# Side-chain swaps in a nanobody against a DUF861 protein

Our target was a DUF861 domain-containing protein from Pseudomonadota.

Target sequence: MAIENLKGAAAIPSDALEDRGTVDIPLSDPPCTLRGLTKAIVGRDDVQTGVWECSPGRFRRNNPHGEFMHFLSGECTFTSDEGEVLNIQGGDTLFFSPNTEGVWDVHTTVRKVYVLV

Starting nanobody, numbered sequentially rather than by an antibody scheme: QVQLVESGGGLVQTGDSLRLSCAASGRTDLISTMGWFRQAPGKERELVAAIIVSSGKPYYADFAKGRFTISRDNAKNMLYLRMSSLKPEDTAVYYCAARVLFSPLDYYDSTRYWGQGTQVTVSS

Folding the sequences together gives this model.
Amino acid sequence: MAIENLKGAAAIPSDALEDRGTVDIPLSDPPCTLRGLTKAIVGRDDVQTGVWECSPGRFRRNNPHGEFMHFLSGECTFTSDEGEVLNIQGGDTLFFSPNTEGVWDVHTTVRKVYVLV
Amino acid sequence: QVQLVESGGGLVQTGDSLRLSCAASGRTDLISTMGWFRQAPGKERELVAAIIVSSGKPYYADFAKGRFTISRDNAKNMLYLRMSSLKPEDTAVYYCAARVLFSPLDYYDSTRYWGQGTQVTVSS
Repeated sequence: MAIENLKGAAAIPSDALEDRGTVDIPLSDPPCTLRGLTKAIVGRDDVQTGVWECSPGRFRRNNPHGEFMHFLSGECTFTSDEGEVLNIQGGDTLFFSPNTEGVWDVHTTVRKVYVLV
Repeated sequence: QVQLVESGGGLVQTGDSLRLSCAASGRTDLISTMGWFRQAPGKERELVAAIIVSSGKPYYADFAKGRFTISRDNAKNMLYLRMSSLKPEDTAVYYCAARVLFSPLDYYDSTRYWGQGTQVTVSS
């Protein structure tokens, strides 16, 4: 059995996170850029965790898996296709059900830890 | 890995229609998003239209809405862009793009692939 430790996730320097390019469906210019760190869980191929960081801008995204998110820093707004509006800041915790789809509007660089379920 | 090959570009006149095609091959089962981008000389590459594979929903840049239609043929692994009411401002190299997951679960750790592009030129 193994423990996966994301020690000091809020304190990891941005340049220590892997460059993950730009969002797929940008709605602003320049497009949001992504950085991250992914952890696999030994013995649980159906679970993934990590750190995600996104620069300011707007984009559309579908979250195909159930996803627990805890935002460490920054401010953003998520508007679902069903019309729910979430104003999100550091300290906030969300759970998205599978195939939640909508528009992210990132106001200041956000960082979250997440678990895909 | 995935390969993307565009076709259907050319020289047309203002008001004409044109259909671009993009053939995808390789690990197409892991494609999560496909789209068309364009780049005019001296400009940054910009989104034209995209489709989310899981939902089938299309999305369009403002300049494309009402004039362009994106569609996908899953059985043939083809992406299309039908462009109508073409204007000289639509002159650009058009690129097919796909986001490919490393695994069905791992959408945060993925790679975006680009085709080589196809030139569309719209004359007055």

Every structure and binding outcome here was a computed prediction, not a laboratory measurement.

## R112N

We began in the binder's CDR3 with R112N. The arginine had hydrogen-bonded to the target's T22 and the backbone of V23. As for this swap, the binder ended up with about the same predicted binding. Asparagine only grazed T22, suggesting that those bonds were dispensable or offset by new ones elsewhere. The starting design remained our baseline, the design to beat.

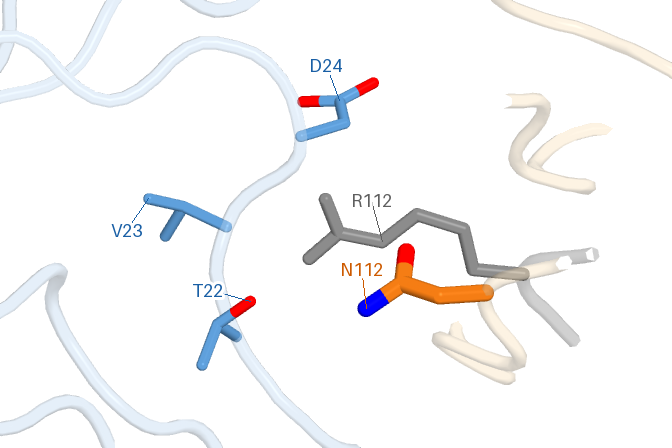
R112N, with the old side chain in gray, the new one in orange and target residues T22, V23 and D24 in blue. Throughout, dashed lines are the polar contacts of just the one model drawn; the discussion ignores those that don't recur across predictions.

## Y59L/L105Y/Y108S

This variant changed Y59 in CDR2, which had lain against the target's I25 and bonded to R60 and E101. It also replaced the binder's L105, beside target D46 and H65, and Y108, which nestled among the target's W52, Y114 and L116 while bonding to E67 and K112.

If these swaps were applied, predicted binding went down sharply. No reliable pose emerged, though stripping both tyrosines of their rings was a plausible cause.

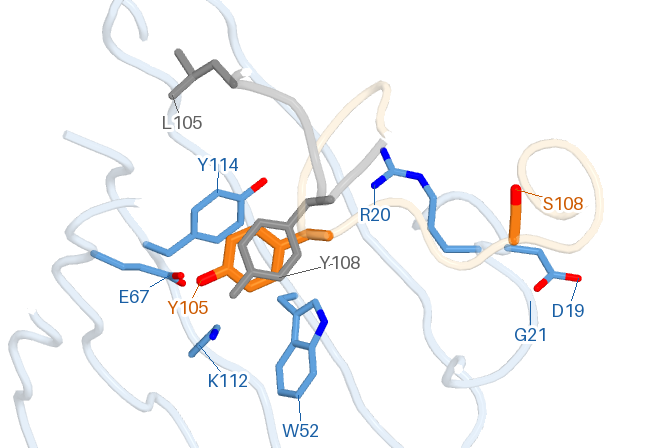
Y108S and L105Y laid onto the earlier pose, near target R20, W52, E67, K112 and Y114.

## R99K/Y108R

Here arginine replaced the binder's Y108, and lysine replaced its R99, which had a salt bridge to target D24 and a bond to the T22 backbone. Where these swaps were made, modelled affinity slipped. The pose was uncertain, but a positive charge at 108 may have sat poorly near the target's R61 and K112.

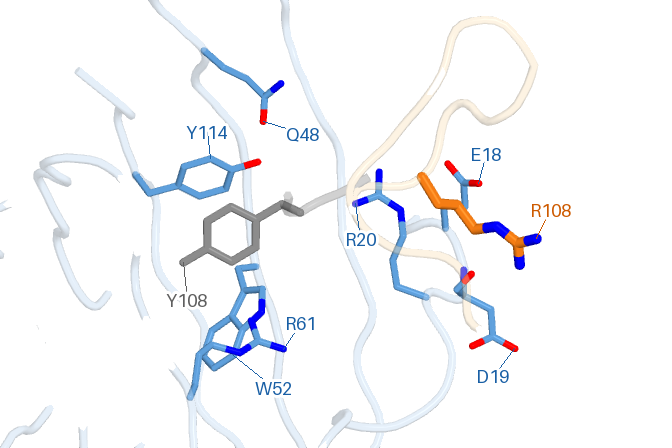
Y108R laid onto the earlier pose, with target R20, Q48, W52, R61 and Y114.

## Y59K/D109Q

Next, lysine replaced the binder's Y59, the ring on target I25 and R60. Glutamine replaced its D109, which had paired with target R20 while lying near the like-charged E18. The status of this variant was a predicted affinity far below the baseline. Without a trustworthy pose, we could only suspect lost ring packing and repulsion between the lysine and R60.

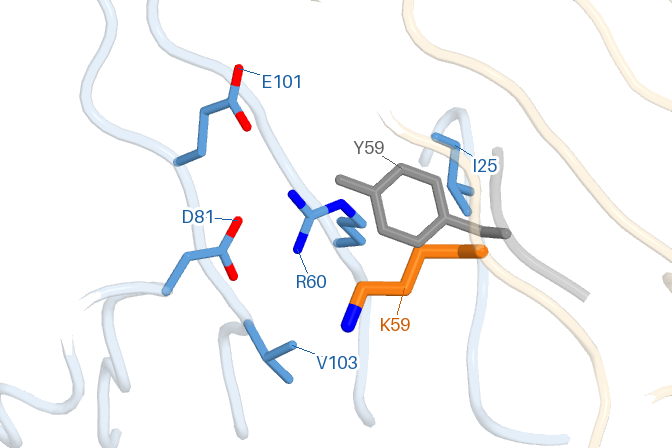
Y59K among target I25, R60, D81 and E101.

## S32Y/D109Y

This variant put tyrosines at the binder's S32, a CDR1 residue with no lasting target contact, and at D109, beside target E18 and R20. As for this pair, the binder ended up binding better in the prediction, and it became the baseline.

Y32 rested on the target's P64 and bonded to the N62 backbone, while Y109 lay against target R20. Trading the salt bridge for packing may have kept R20 engaged while relieving repulsion from E18, but this comparison could not separate the two swaps.

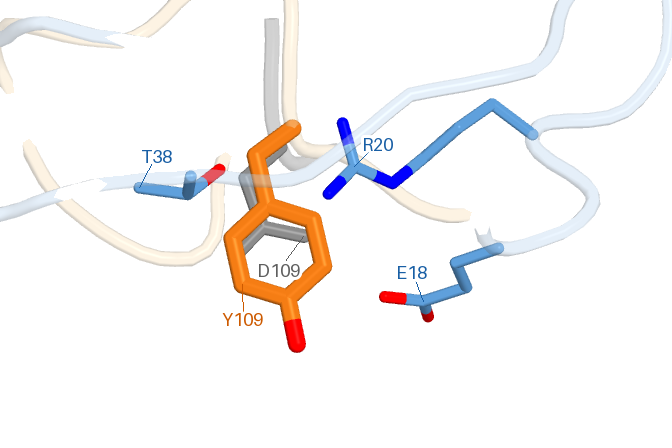
D109Y beside target E18, R20 and T38.

## Y59L/L105F/Y108S

On the new baseline, phenylalanine replaced the binder's L105, which had touched the target's D46, V47, Q48, H65 and L116. With it, Y59L and Y108S removed the rings on target I25 and in the W52 pocket. If these swaps were applied, computed binding fell steeply. No dependable pose was found. The likely liabilities were again the missing tyrosines, though neither loss was tested alone here.

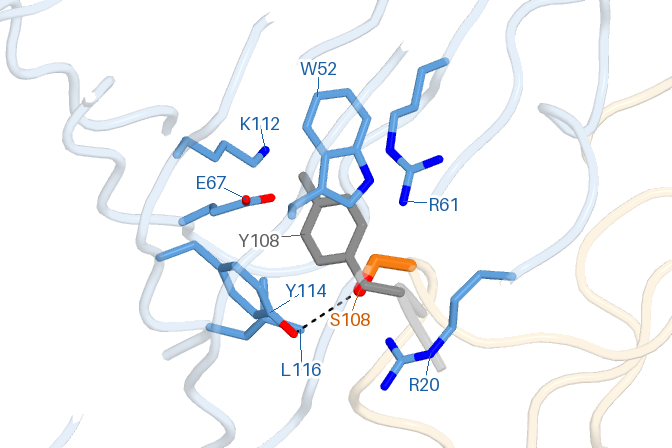
Y108S surrounded by target W52, R61, E67, K112 and Y114.

## Y108F/Y109F/R112K

These swaps removed the hydroxyls from the binder's Y108, bonded to target E67 and K112, and Y109, lying on target R20. Lysine replaced its R112, by then paired with target D24. Where these changes were made, predicted affinity dropped a long way, and the model settled on no clear pose. One reading was that phenylalanine at 108 left the pocket's charged groups without a polar partner.

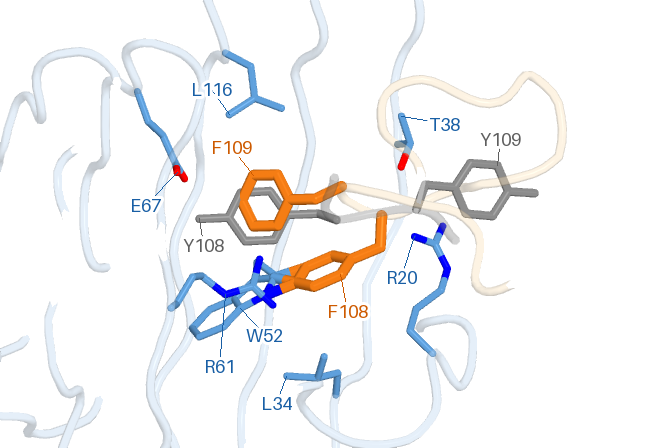
Y108F and Y109F with target R20, T38, W52, R61 and E67.

## Y59L/R99Y

Here the binder exchanged Y59, which met target I25, R60 and E101, and R99, which held target T22 and D24. The variant's status was a greatly diminished predicted affinity, with no pose firm enough to interpret. Every variant lacking Y59 had fared very poorly, hinting that its ring and hydroxyl mattered, although other swaps always came along.

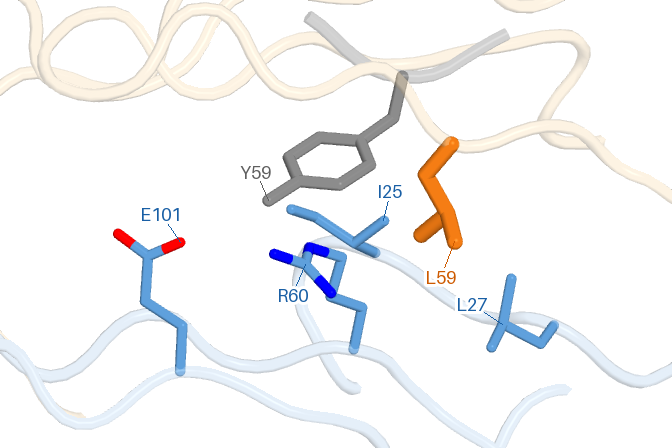
Y59L near target I25, L27, R60 and E101.

## Y32W/P104I/Y108E

This variant altered the binder's Y32, on target N62 and P64; P104, which just brushed target H65; and Y108 in the pocket. As for this trio, the binder ended up with weaker modelled binding.

W32 kept the same target neighbours, I104 leaned on target V47 and H65, and E108 bonded to target W52 and formed a salt bridge with R61. Those gains probably could not repay the loss of the tyrosine's broad packing and its bond to E67.

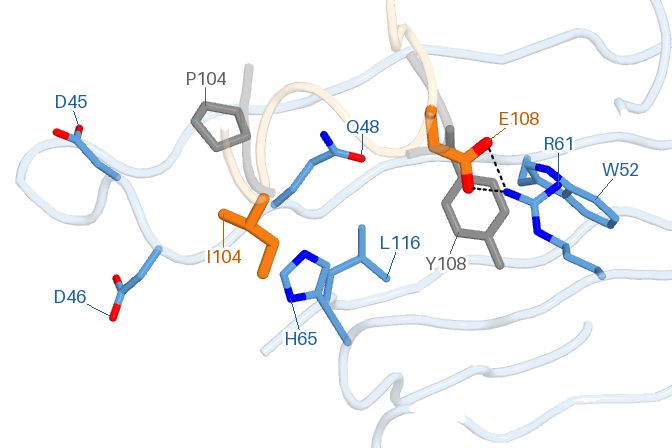
Y108E and P104I with target D46, Q48, W52, R61 and H65.

## Y108W

Now the binder's Y108 changed alone, to tryptophan. The tyrosine had reached target E67 and K112, while its backbone bonded to R20. If this swap was applied, predicted binding went down. The pose shifted, and W108 lay against the target's Q48 and L116 without the old hydrogen bonds. The double ring seemed too bulky for the pocket, so being aromatic was apparently not enough.

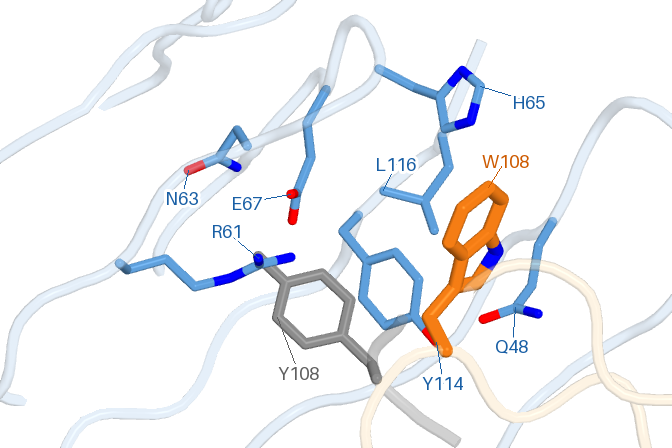
Y108W with target Q48, R61, E67, Y114 and L116.

## Y32M

Methionine then replaced the binder's Y32, which had contacted the target's P64 and N62 backbone. Where this swap was made, predicted affinity was preserved, and the baseline kept its tyrosine. M32 made only glancing contact with target D24. The ring's contacts therefore looked optional, pointing indirectly to D109Y as the more useful half of the earlier pair.

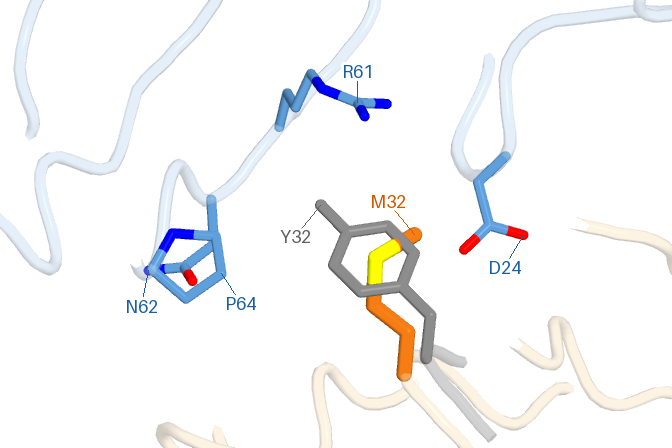
Y32M near target D24, N62 and P64.

## Y32N/Y107L/Y109P

This variant replaced the binder's Y32, on target P64; Y109, on target R20; and Y107, which had bonded to target N63 and E67 while lying along P64, H65 and L116. Its status was a computed affinity below the baseline.

The binder shifted. N32 still reached the target's N62 and P64, and P109 met T38, but L107 found no consistent partner. Losing Y107's network was a likely contributor, and proline may also have constrained the loop.

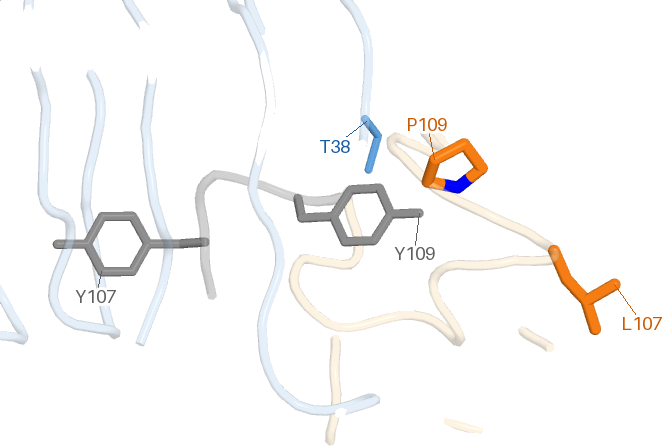
Y107L and Y109P near target T38, with the old binder laid onto the new pose.

## Y108I/Y109L

Here aliphatic side chains replaced the binder's Y108, in the W52 pocket, and Y109, on target R20. As for these swaps, the binder ended up binding worse in the model. I108 retained packing with the target's W52, Y114 and L116, and L109 contacted R20, G36 and W52. Isoleucine could not bond to E67 or K112, however, suggesting that hydrophobic contact alone did not satisfy this pocket.

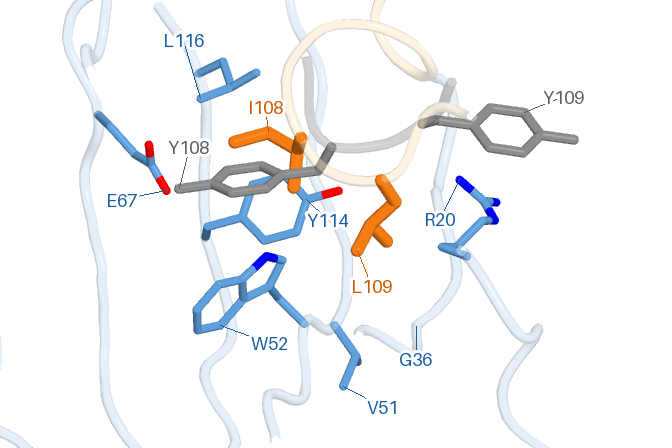
Y108I and Y109L among target R20, G36, W52, Y114 and L116.

## R99P/Y107A/Y108W

These CDR3 swaps involved R99, on target T22 and D24, and the neighbouring tyrosines that both bonded to target E67. If they were applied together, expected binding went far down, and no convincing pose remained. Y108W had already been unfavourable alone, and removing the other two side chains plausibly compounded the loss.

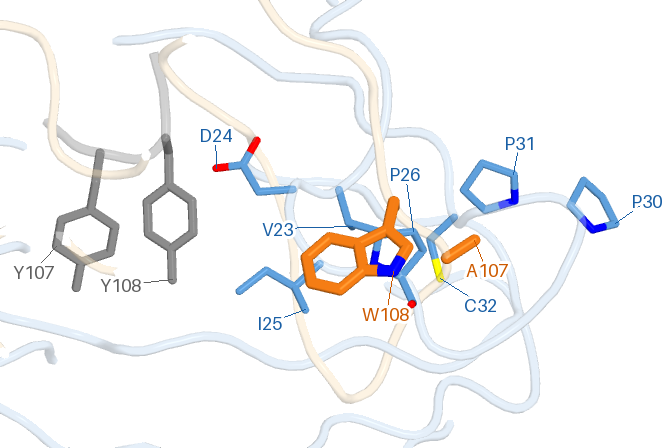
Y108W and Y107A laid onto the earlier pose, with target V23, D24, I25 and P26.

## Y108H

Histidine next replaced the binder's Y108, whose ring had sat among the target's W52, R61, E67, K112, Y114 and L116. Where this swap was made, predicted affinity climbed, and the variant became the baseline.

H108 kept the backbone bond to target R20, packed against W52, E67 and Y114, and hydrogen-bonded to W52, R61 and E67. A compact ring that could both donate and accept hydrogen bonds seemed well matched to a pocket mixing aromatic walls with opposite charges.

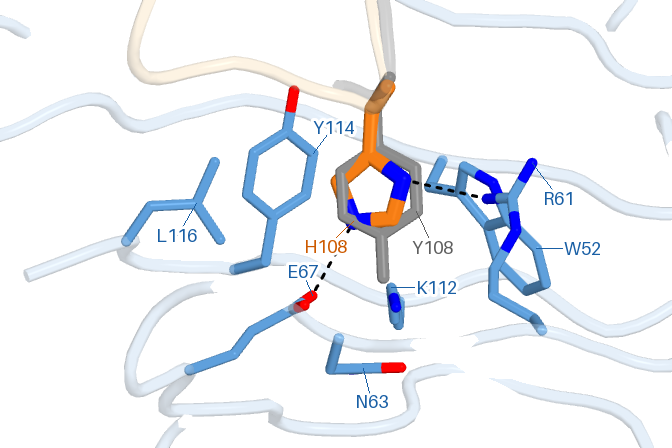
Y108H among target W52, R61, E67, K112 and Y114.

## S55T/R99H/L105R

This variant changed the binder's S55, which skimmed target N62 and E101; R99, salt-bridged to target D24; and L105, against target D46, V47, Q48, H65 and L116. Its status was improved predicted affinity, and all three swaps entered the baseline.

T55 stayed peripheral, and H99 kept its contacts with target T22 and D24 apart from the salt bridge. R105 added hydrogen bonds to the target's Q48 and H65 and the backbones of D46 and V117. Arginine's reach into that polar patch offered the likeliest explanation, although no variant isolated it.

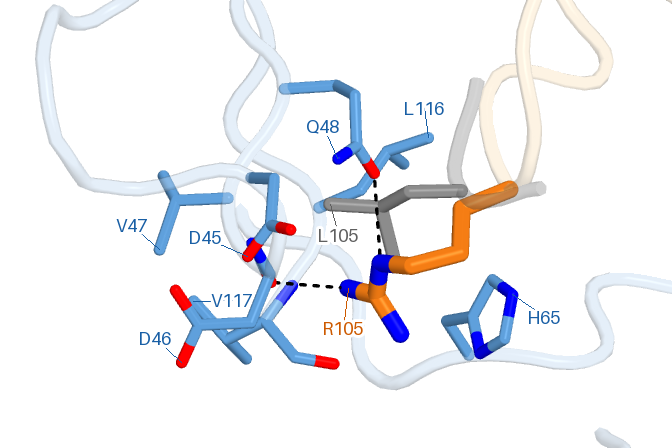
L105R beside target D46, Q48, H65 and V117.

## S103N

The binder's S103, which had no persistent target contact, became asparagine. As for this swap, the binder ended up with poorer predicted binding. N103 bonded to target Q48, while the binder's R105 lost its bonds to Q48 and H65. The newcomer appeared to compete with its neighbour for the same partner.

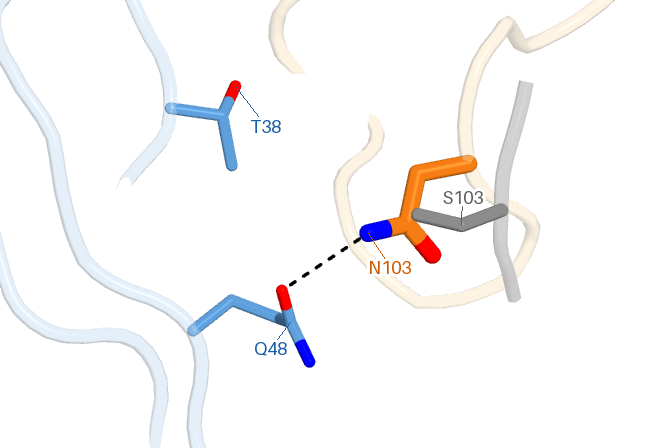
S103N near target T38 and Q48.

## P58T/S103N/S110T

Here S103N came with threonines at the binder's P58 and S110. Of the old residues, only S110 had even a light hold, on target R20. If these swaps were applied, modelled binding went down.

T58 made no steady contact, T110 bonded to target D24, and N103 again took up target Q48. The binder's R105 lost the same bonds as before, and H99 lost its bond to target T22, so the new contacts probably cost more than they added.

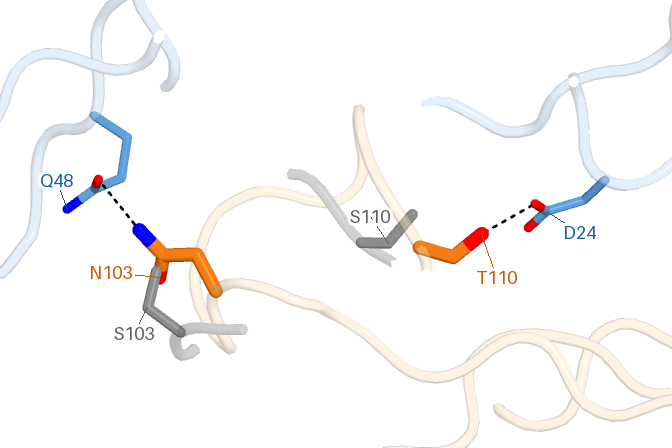
S110T and S103N with target D24 and Q48.

## S32Y/S55T/R99H/L105R/Y108H/D109Y

The best design overall carried these six swaps. It was predicted to bind far better than the starting nanobody, with moderate confidence in its interface.

Final sequence: QVQLVESGGGLVQTGDSLRLSCAASGRTDLIYTMGWFRQAPGKERELVAAIIVSTGKPYYADFAKGRFTISRDNAKNMLYLRMSSLKPEDTAVYYCAAHVLFSPRDYHYSTRYWGQGTQVTVSS

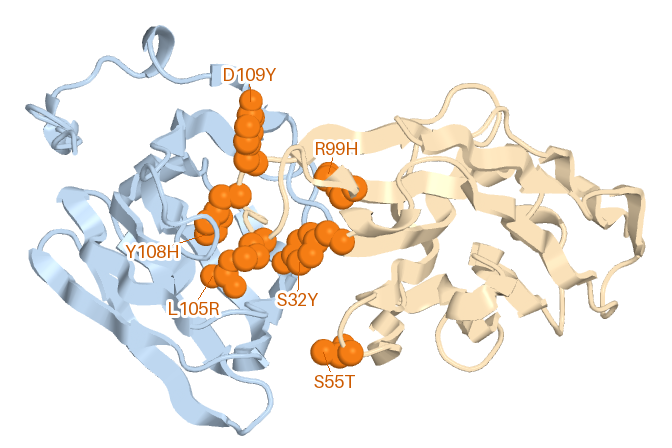
The final complex, with the target in pale blue, the binder in pale orange and the side chains changed from the start as orange spheres.

So what did this target want? Above all, the predictions favoured a compact, hydrogen-bonding ring at binder position 108, facing the target's W52, R61, E67 and K112. In single swaps, histidine beat tyrosine and tryptophan fell short of it.

On the less direct evidence of combined swaps, they favoured a long hydrogen-bond donor, arginine, at binder position 105, and a neutral ring at 109 against target R20. They also favoured keeping the binder's Y107 by target N63 and E67, and Y59 by target I25, R60 and E101, each combining packing with hydrogen bonding. Binder positions 32 and 112 looked more forgiving, and 99 could do without its salt bridge.

The predictions argued against oversized, tiny, charged or purely hydrophobic side chains at 108, against removing the rings at 59 and 107, and against a side chain at 103 that competed with the binder's R105 for the target's Q48.